# Reading an antibody interface with NrdH-redoxin

The target is NrdH-redoxin from Verrucomicrobiota: MPDRTLKIRLFTKSYCGWCHEAIDWLESKGLTFDNLEVISDSSAMQELRDLTGRDMTPSIDVNGEILADFGVDELETWWKSKGFDKAI

The starting binder is an antibody Fv: VH: QVQLVQSGAEVKKPGASVKVSCKGSGYTFTKADIHWVRQAPGQRLEWIGEIYPKSGLTYYNQKFKGRVTLTVDISASTAYMELSSLRSEDTAVYYCARQEVTKYDPLILDVWGQGTLVTVSS VL: DVVMTQSPLSLPVTPGEPASISCRSSQSLLLSDGINYLNWYLQKPGQSPQLLIYGASNRFSGVPDRFSGSGSGTDFTLKISRVEAEDVGVYYCMQVLQPPATFGQGTKVEIK

A model of the two together, with the target as the first chain:
Amino acid sequence: MPDRTLKIRLFTKSYCGWCHEAIDWLESKGLTFDNLEVISDSSAMQELRDLTGRDMTPSIDVNGEILADFGVDELETWWKSKGFDKAI
Amino acid sequence: QVQLVQSGAEVKKPGASVKVSCKGSGYTFTKADIHWVRQAPGQRLEWIGEIYPKSGLTYYNQKFKGRVTLTVDISASTAYMELSSLRSEDTAVYYCARQEVTKYDPLILDVWGQGTLVTVSS
Amino acid sequence: DVVMTQSPLSLPVTPGEPASISCRSSQSLLLSDGINYLNWYLQKPGQSPQLLIYGASNRFSGVPDRFSGSGSGTDFTLKISRVEAEDVGVYYCMQVLQPPATFGQGTKVEIK
């Protein structure tokens, strides 16, 4: 069985429309993930800044690989480029 | 061309429930979020909650959590707001509004329904 | 909740003259991304609200250039350079940073 364990953390803001599209995309793929909302959770905001150098959302961490400040089209391209579609 | 069309006015007694519909047209329903906002007579606008149609994910104003339920019927391009245990202070015009997705993420409610008057009286 | 305070609450204007509406928030609406999470809406008599300004200063599509927004942090202003009869209604500022999103009391603009 290929490594199907994707450890996914999505950094979001509550009213962020691109964050909601990213959530929809992940769910459409049957993926589970941690939703780290950074306005209400200051430790999540600090972690976002530590990982990306800024506080832009959505940002995603998949098995330690970071994509910051993305739209869903960027996410899909990046996902394939990292080979994550093979882990599903 | 983008439109949100709401169901008609309702008169309810205290303790009842109301379900307001909001049908979207002119856009892909699952690519925008629906927010609900109300306005009691002579009062400011008040945000109730939001729903992400594709996932069904909801966020509620804590003031209404436990009494409000937001749902969607994707096949009908329709969002619903159900408010239970109605009180006289729930008398208001209830609006649905569409969130335009932007890169900069200020919440932009670019299209509003015409409003639905809900009157709660004994 | 973030409290939004508008002034004045009533603004009678003469057509062709400027109008200015103030909005103050109980906490800063400016994030380190450089965005002020403050929008302005107009509710004309008998109508639903319509968006005028987003992000404190960005005019929404189709909004006449006589409308402008300014300010940052906690203090914001909407200006109408030359009021027209079609501009009557209630103007609301809305903070969109901290859930629940909250509105000001409204400023009623009417022709005197």

HC and LC mark the binder's heavy and light chains, and residues without either label belong to the target. Numbering runs sequentially along each chain.

The site spans target loops and helices. Loop residue Y15 lies among HC H35, HC W47, HC E50, HC L107, LC P99 and LC A101. The heavy chain also meets the helix carrying G17, W18, H20 and D24, while the light chain reaches K13, I39 and D55.

All structures here, and all verdicts on binding, are computed rather than measured. Each mutant is compared with the parent sequence, the best design so far, and its replacements carry forward only if it ranks higher.

## HC Y52R and LC L97V

Does binding go down after HC Y52R and LC L97V?

Result: Yes, predicted binding goes down.

In CDR-H2, HC Y52 rests against H20 and hydrogen-bonds to it and to the S14 backbone. LC L97, in CDR-L3, grazes I39. The mutant cannot be placed reliably on the target, and neither replacement can be blamed alone.

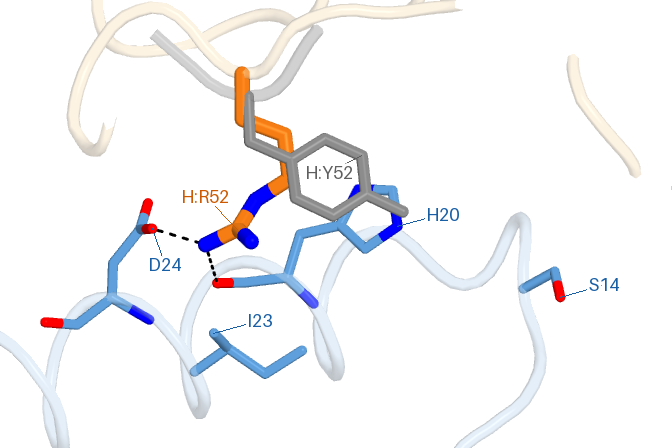
HC Y52R is shown with the old side chain gray, the new one orange, and target S14, H20, I23 and D24 blue. Here and below, any dashes link polar atoms that lie close in one sampled model; a bond that most other predictions lack is treated as absent in the text.

## HC E50N and HC Y52Q

True or false: would HC E50N with HC Y52Q cost some binding?

Result: False; predicted binding is retained.

Within CDR-H2, HC N50 trades packing against Y15 for a faint touch on H20. HC Q52 stays against H20 without the tyrosine's hydrogen bonds, which suggests those bonds are dispensable.

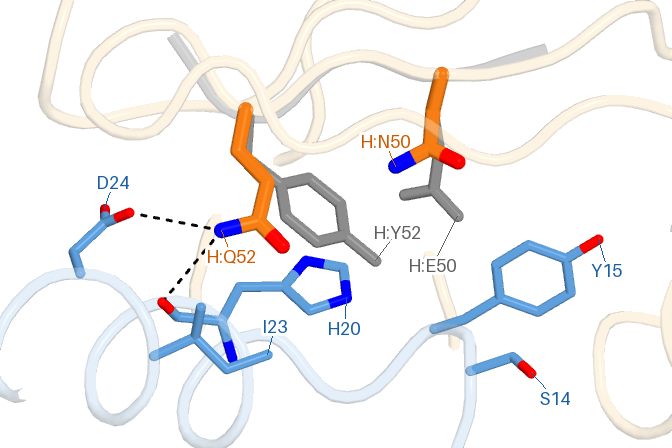
HC E50N and HC Y52Q appear with target S14, Y15, H20, I23 and D24.

## LC V96T

Does LC V96T weaken the interaction?

Result: No, the modelled interaction is essentially unaffected.

Valine and the similarly shaped threonine both just brush Y15 from CDR-L3, so the added hydroxyl probably matters little.

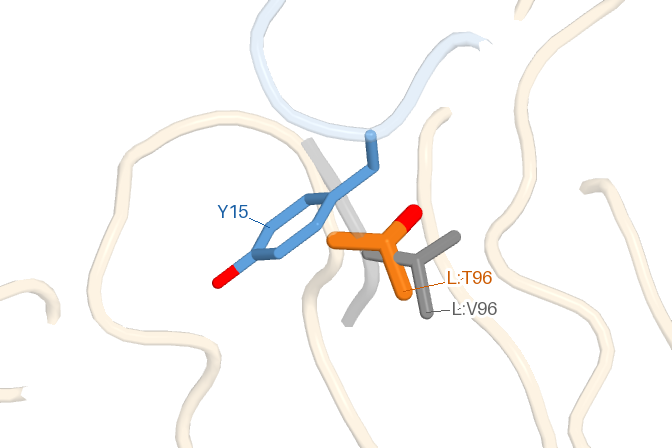
LC V96T appears with target Y15.

## HC E50P and HC L107F

After HC E50P and HC L107F, does binding fall?

Result: Yes, it is predicted to fall.

Both original residues lie against Y15, from CDR-H2 and CDR-H3 respectively, and the mutant yields no dependable complex. Proline may distort the backbone, or phenylalanine may crowd Y15.

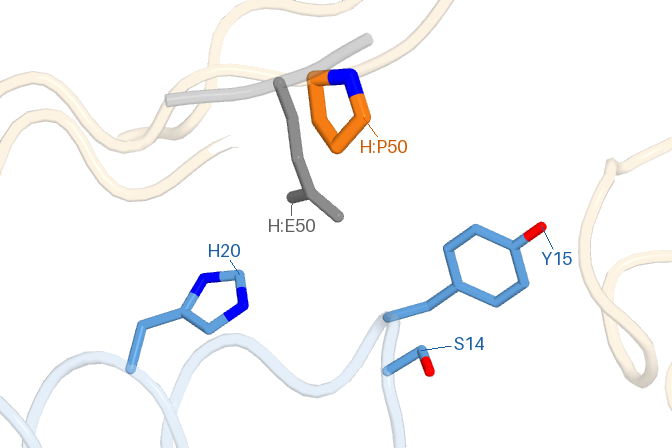
HC E50P appears with target S14, Y15 and H20.

## LC P99Y

True or false: would LC P99Y sacrifice binding?

Result: False; binding is expected to hold.

Proline at this CDR-L3 position contacts Y15. Tyrosine keeps that contact, reaches S14 and hydrogen-bonds to the Y15 backbone. Extra contacts, then, need not improve a design.

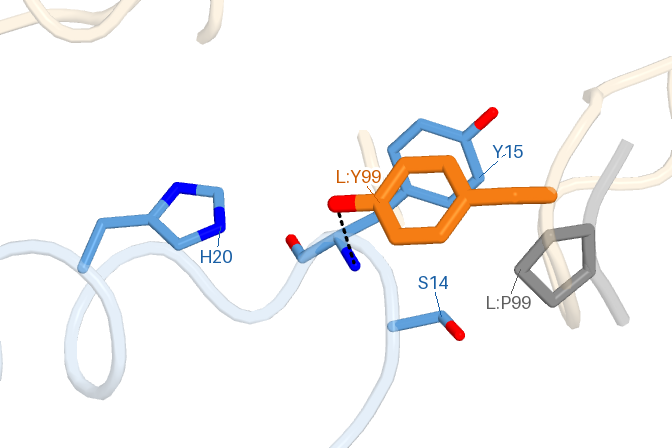
LC P99Y appears with target S14, Y15 and H20.

## HC D33S and LC L97V

Do HC D33S and LC L97V weaken the interaction?

Result: Yes, they weaken the predicted interaction.

HC D33, in CDR-H1, hydrogen-bonds to H20, which serine may be too short to reach, though the mutant's placement is uncertain. Both mutants containing LC L97V fare worse, so that replacement is also suspect.

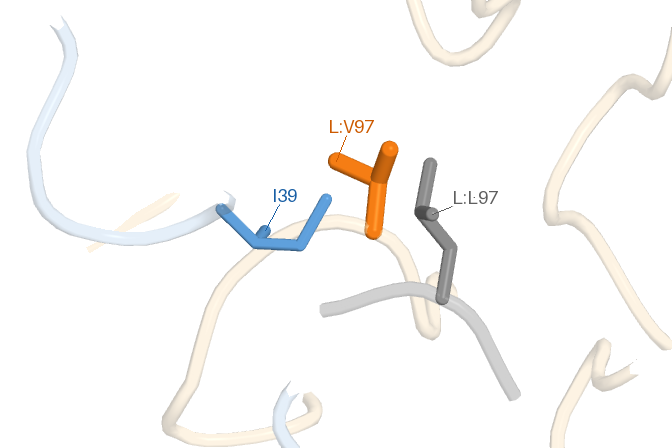
LC L97V appears with target I39.

## HC K31H and LC P99Y

Does binding drop with HC K31H and LC P99Y?

Result: No, computed binding stays level.

Neither HC K31 nor HC H31 steadily engages the target from CDR-H1 here. LC Y99 repeats its contacts with S14 and Y15, again without evident benefit.

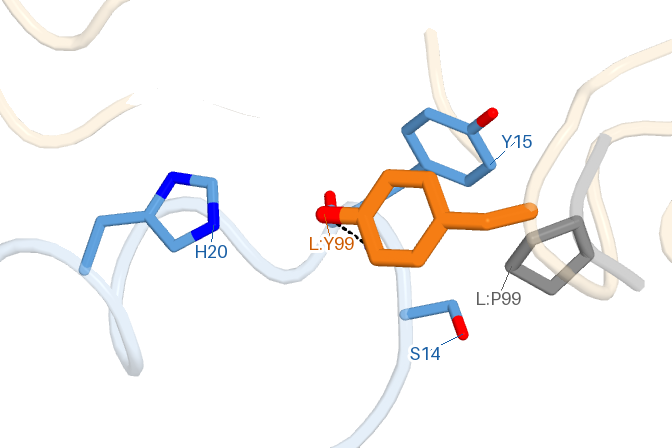
LC P99Y is drawn with target S14, Y15 and H20.

## LC P99E

True or false: would LC P99E cost some binding?

Result: True, some predicted binding is lost.

No trustworthy arrangement emerges for the glutamate mutant. Since proline and tyrosine both serve here, a plausible cause is the penalty for burying a charge against the Y15 ring.

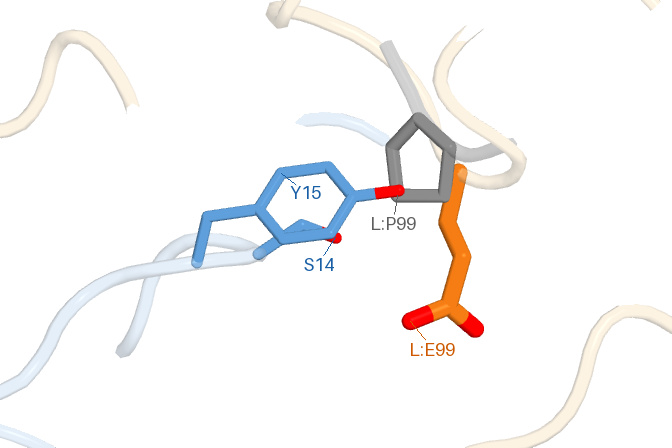
LC P99E appears with target S14 and Y15.

## LC Y37D

Does LC Y37D loosen the interaction?

Result: No, the modelled strength is about the same.

This CDR-L1 tyrosine only skims K13. Aspartate makes no lasting target contact despite its complementary charge, perhaps because it is too short.

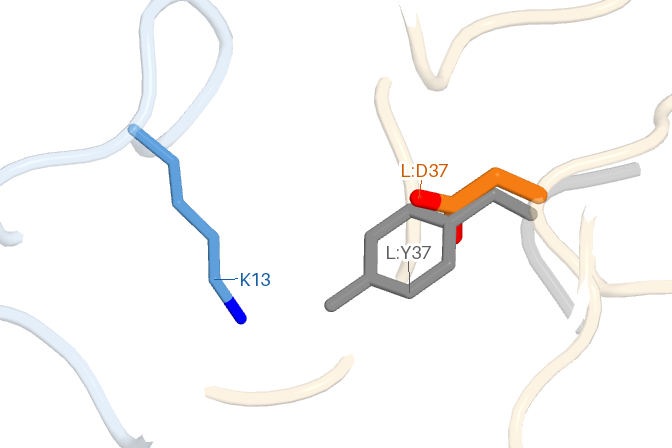
LC Y37D appears with target K13.

## HC V101I and HC K103R

After HC V101I and HC K103R, does binding go down?

Result: No, predicted binding rises greatly, and this mutant becomes the parent sequence.

In CDR-H3, HC V101 meets only G17, whereas the larger isoleucine also covers W18 and E21. HC R103 preserves lysine's W18 packing and D69 salt bridge, adding a bridge to E74 and a hydrogen bond to the D69 backbone. Arginine's broad, charged tip seems well suited to this acidic patch, although this mutant cannot separate the two replacements. Elsewhere, LC Y37 gains a hydrogen bond to K13.

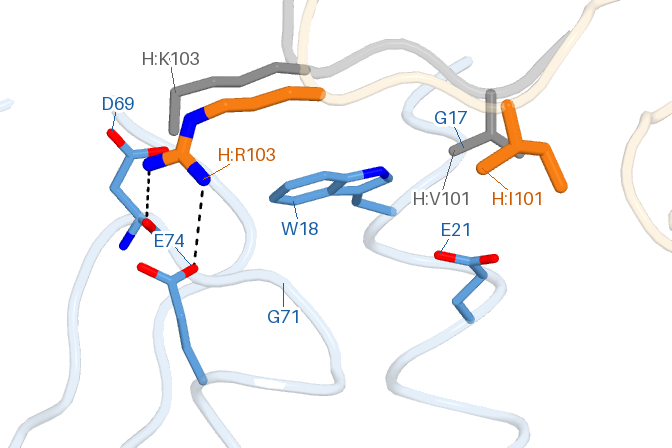
HC V101I and HC K103R appear with target G17, W18, E21, D69 and E74.

## HC T102S and LC L97K

True or false: would HC T102S with LC L97K reduce binding?

Result: True, and the predicted loss is large.

In CDR-H3, the backbone of HC T102 hydrogen-bonds to W18, but serine merely grazes G17 and W18. HC R103 also loses its bond to the D69 backbone, hinting that threonine braces the loop. LC K97 contacts I39 as leucine now does, but brings a charge beside a nonpolar residue. Either replacement could be responsible.

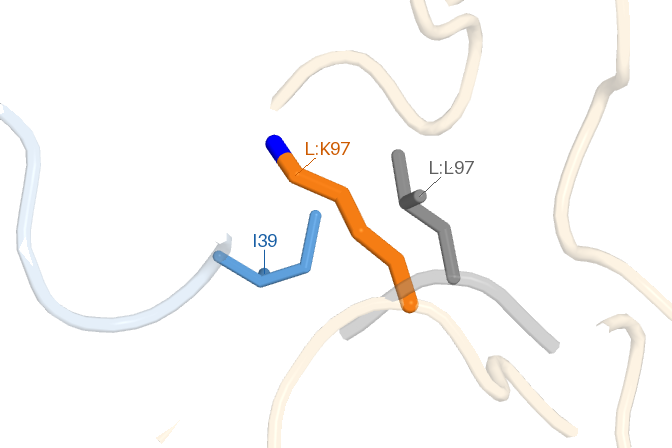
LC L97K appears with target I39.

## HC R103K and LC P99F

Do HC R103K and LC P99F weaken the interaction?

Result: Yes, the computed interaction weakens.

Restoring lysine gives up the E74 bridge and the D69 backbone bond, while LC F99 sits more loosely on S14 and Y15 than proline. The earlier tolerance of LC Y99 points toward the lost arginine as the cause, without proving it.

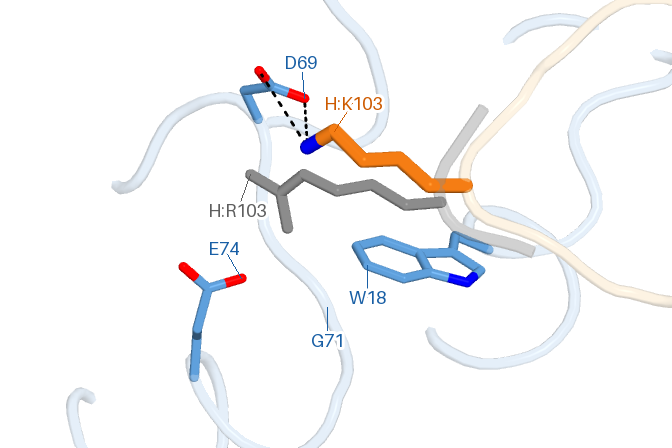
HC R103K appears with target W18, D69, G71 and E74.

## LC Q98W and LC A101W

Does binding decline after LC Q98W and LC A101W?

Result: Yes, predicted binding declines sharply.

In CDR-L3, LC Q98 lightly touches I39, while LC A101 nestles against Y15 and hydrogen-bonds to it through its own backbone. Two tryptophans may overfill this space, but there is no reliable model to confirm it.

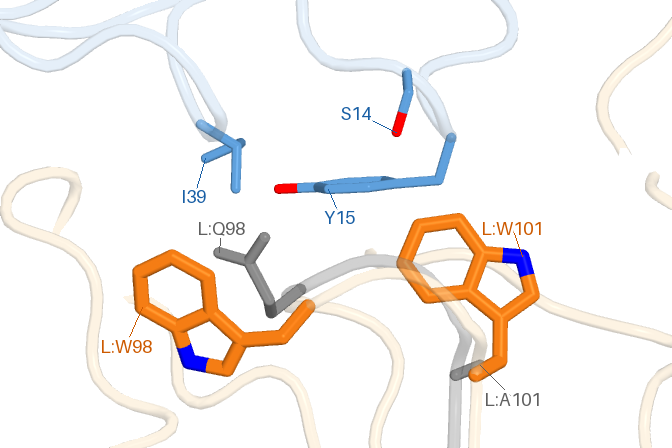
LC Q98W and LC A101W appear with target S14, Y15 and I39.

## HC S55A

True or false: would HC S55A cost some binding?

Result: False; it gains predicted binding and joins the parent sequence.

Serine in this CDR-H2 position hardly meets D24, whereas alanine settles against it. Dropping the hydroxyl may permit closer packing with less cost in displaced water. The gain comes despite a lost salt bridge between LC D33 and K13.

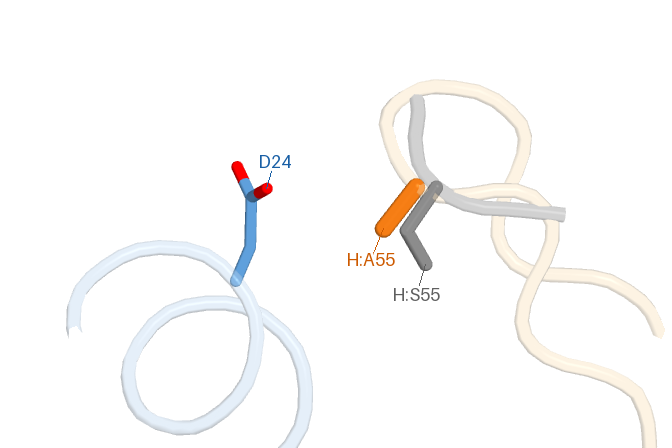
HC S55A appears with target D24.

## LC L31H

Does LC L31H weaken the interaction?

Result: Yes, it is predicted to weaken it.

Histidine keeps this CDR-L1 leucine's packing against K13 and I39 and adds a hydrogen bond to K13. LC D33 regains its salt bridge, while LC S32 loses a backbone hydrogen bond to D55. These mixed changes do not clearly explain the decline.

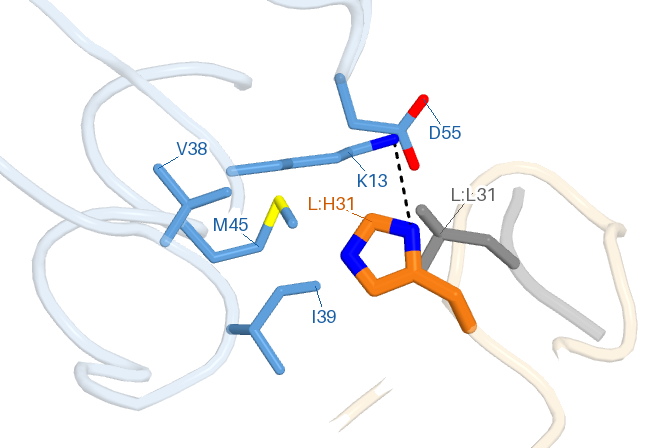
LC L31H appears with target K13, V38, I39, M45 and D55.

## HC Q99N

After HC Q99N, does binding go down?

Result: No, predicted binding goes up, and the replacement is kept.

Shortening this CDR-H3 side chain removes a hydrogen bond to the Y15 backbone, leaving only slight contact. However, HC D105 gains a hydrogen bond to T57, and LC D33 bridges to K13 again. The benefit may be indirect, with asparagine letting the loops settle differently.

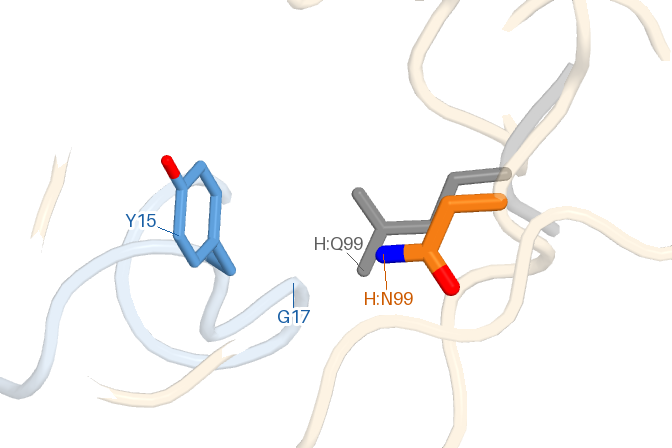
HC Q99N appears with target Y15 and G17.

## What this target wants from a binder

The best design carries HC S55A, HC Q99N, HC V101I and HC K103R, and is predicted to bind far better than the start, with a confidently modelled interface.

Its sequence is: VH: QVQLVQSGAEVKKPGASVKVSCKGSGYTFTKADIHWVRQAPGQRLEWIGEIYPKAGLTYYNQKFKGRVTLTVDISASTAYMELSSLRSEDTAVYYCARNEITRYDPLILDVWGQGTLVTVSS VL: DVVMTQSPLSLPVTPGEPASISCRSSQSLLLSDGINYLNWYLQKPGQSPQLLIYGASNRFSGVPDRFSGSGSGTDFTLKISRVEAEDVGVYYCMQVLQPPATFGQGTKVEIK

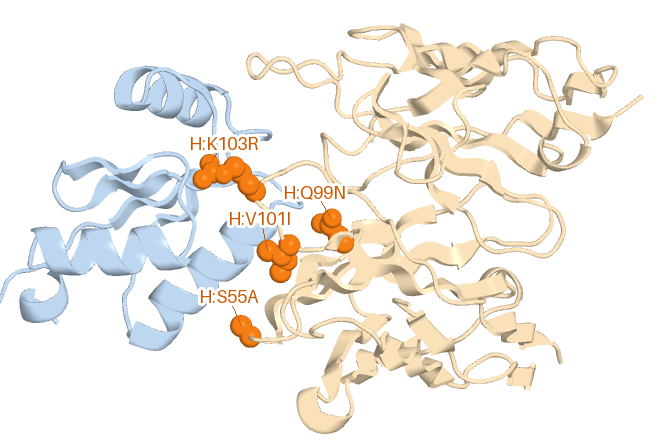
The final complex shows the target in pale blue, the binder in pale orange, and side chains that differ from the start as orange spheres.

The predictions favor a CDR-H3 that pairs nonpolar HC I101, against G17, W18 and E21, with positively charged HC R103, spanning D69 and E74. They also prefer small HC A55 beside D24 and the shorter amide of HC N99 near Y15.

Around Y15, they favor keeping HC L107 and compact LC A101, with proline or tyrosine at LC 99. They also support retaining nonpolar LC L31 and LC L97 against I39, HC D33 bonded to H20, and HC T102 near W18, although most of these preferences rest on paired replacements.

By the same predictions, it is best to avoid glutamate at LC 99, histidine at LC 31, and combinations that add bulky rings at HC 107 or LC 101, where Y15 already appears closely enclosed.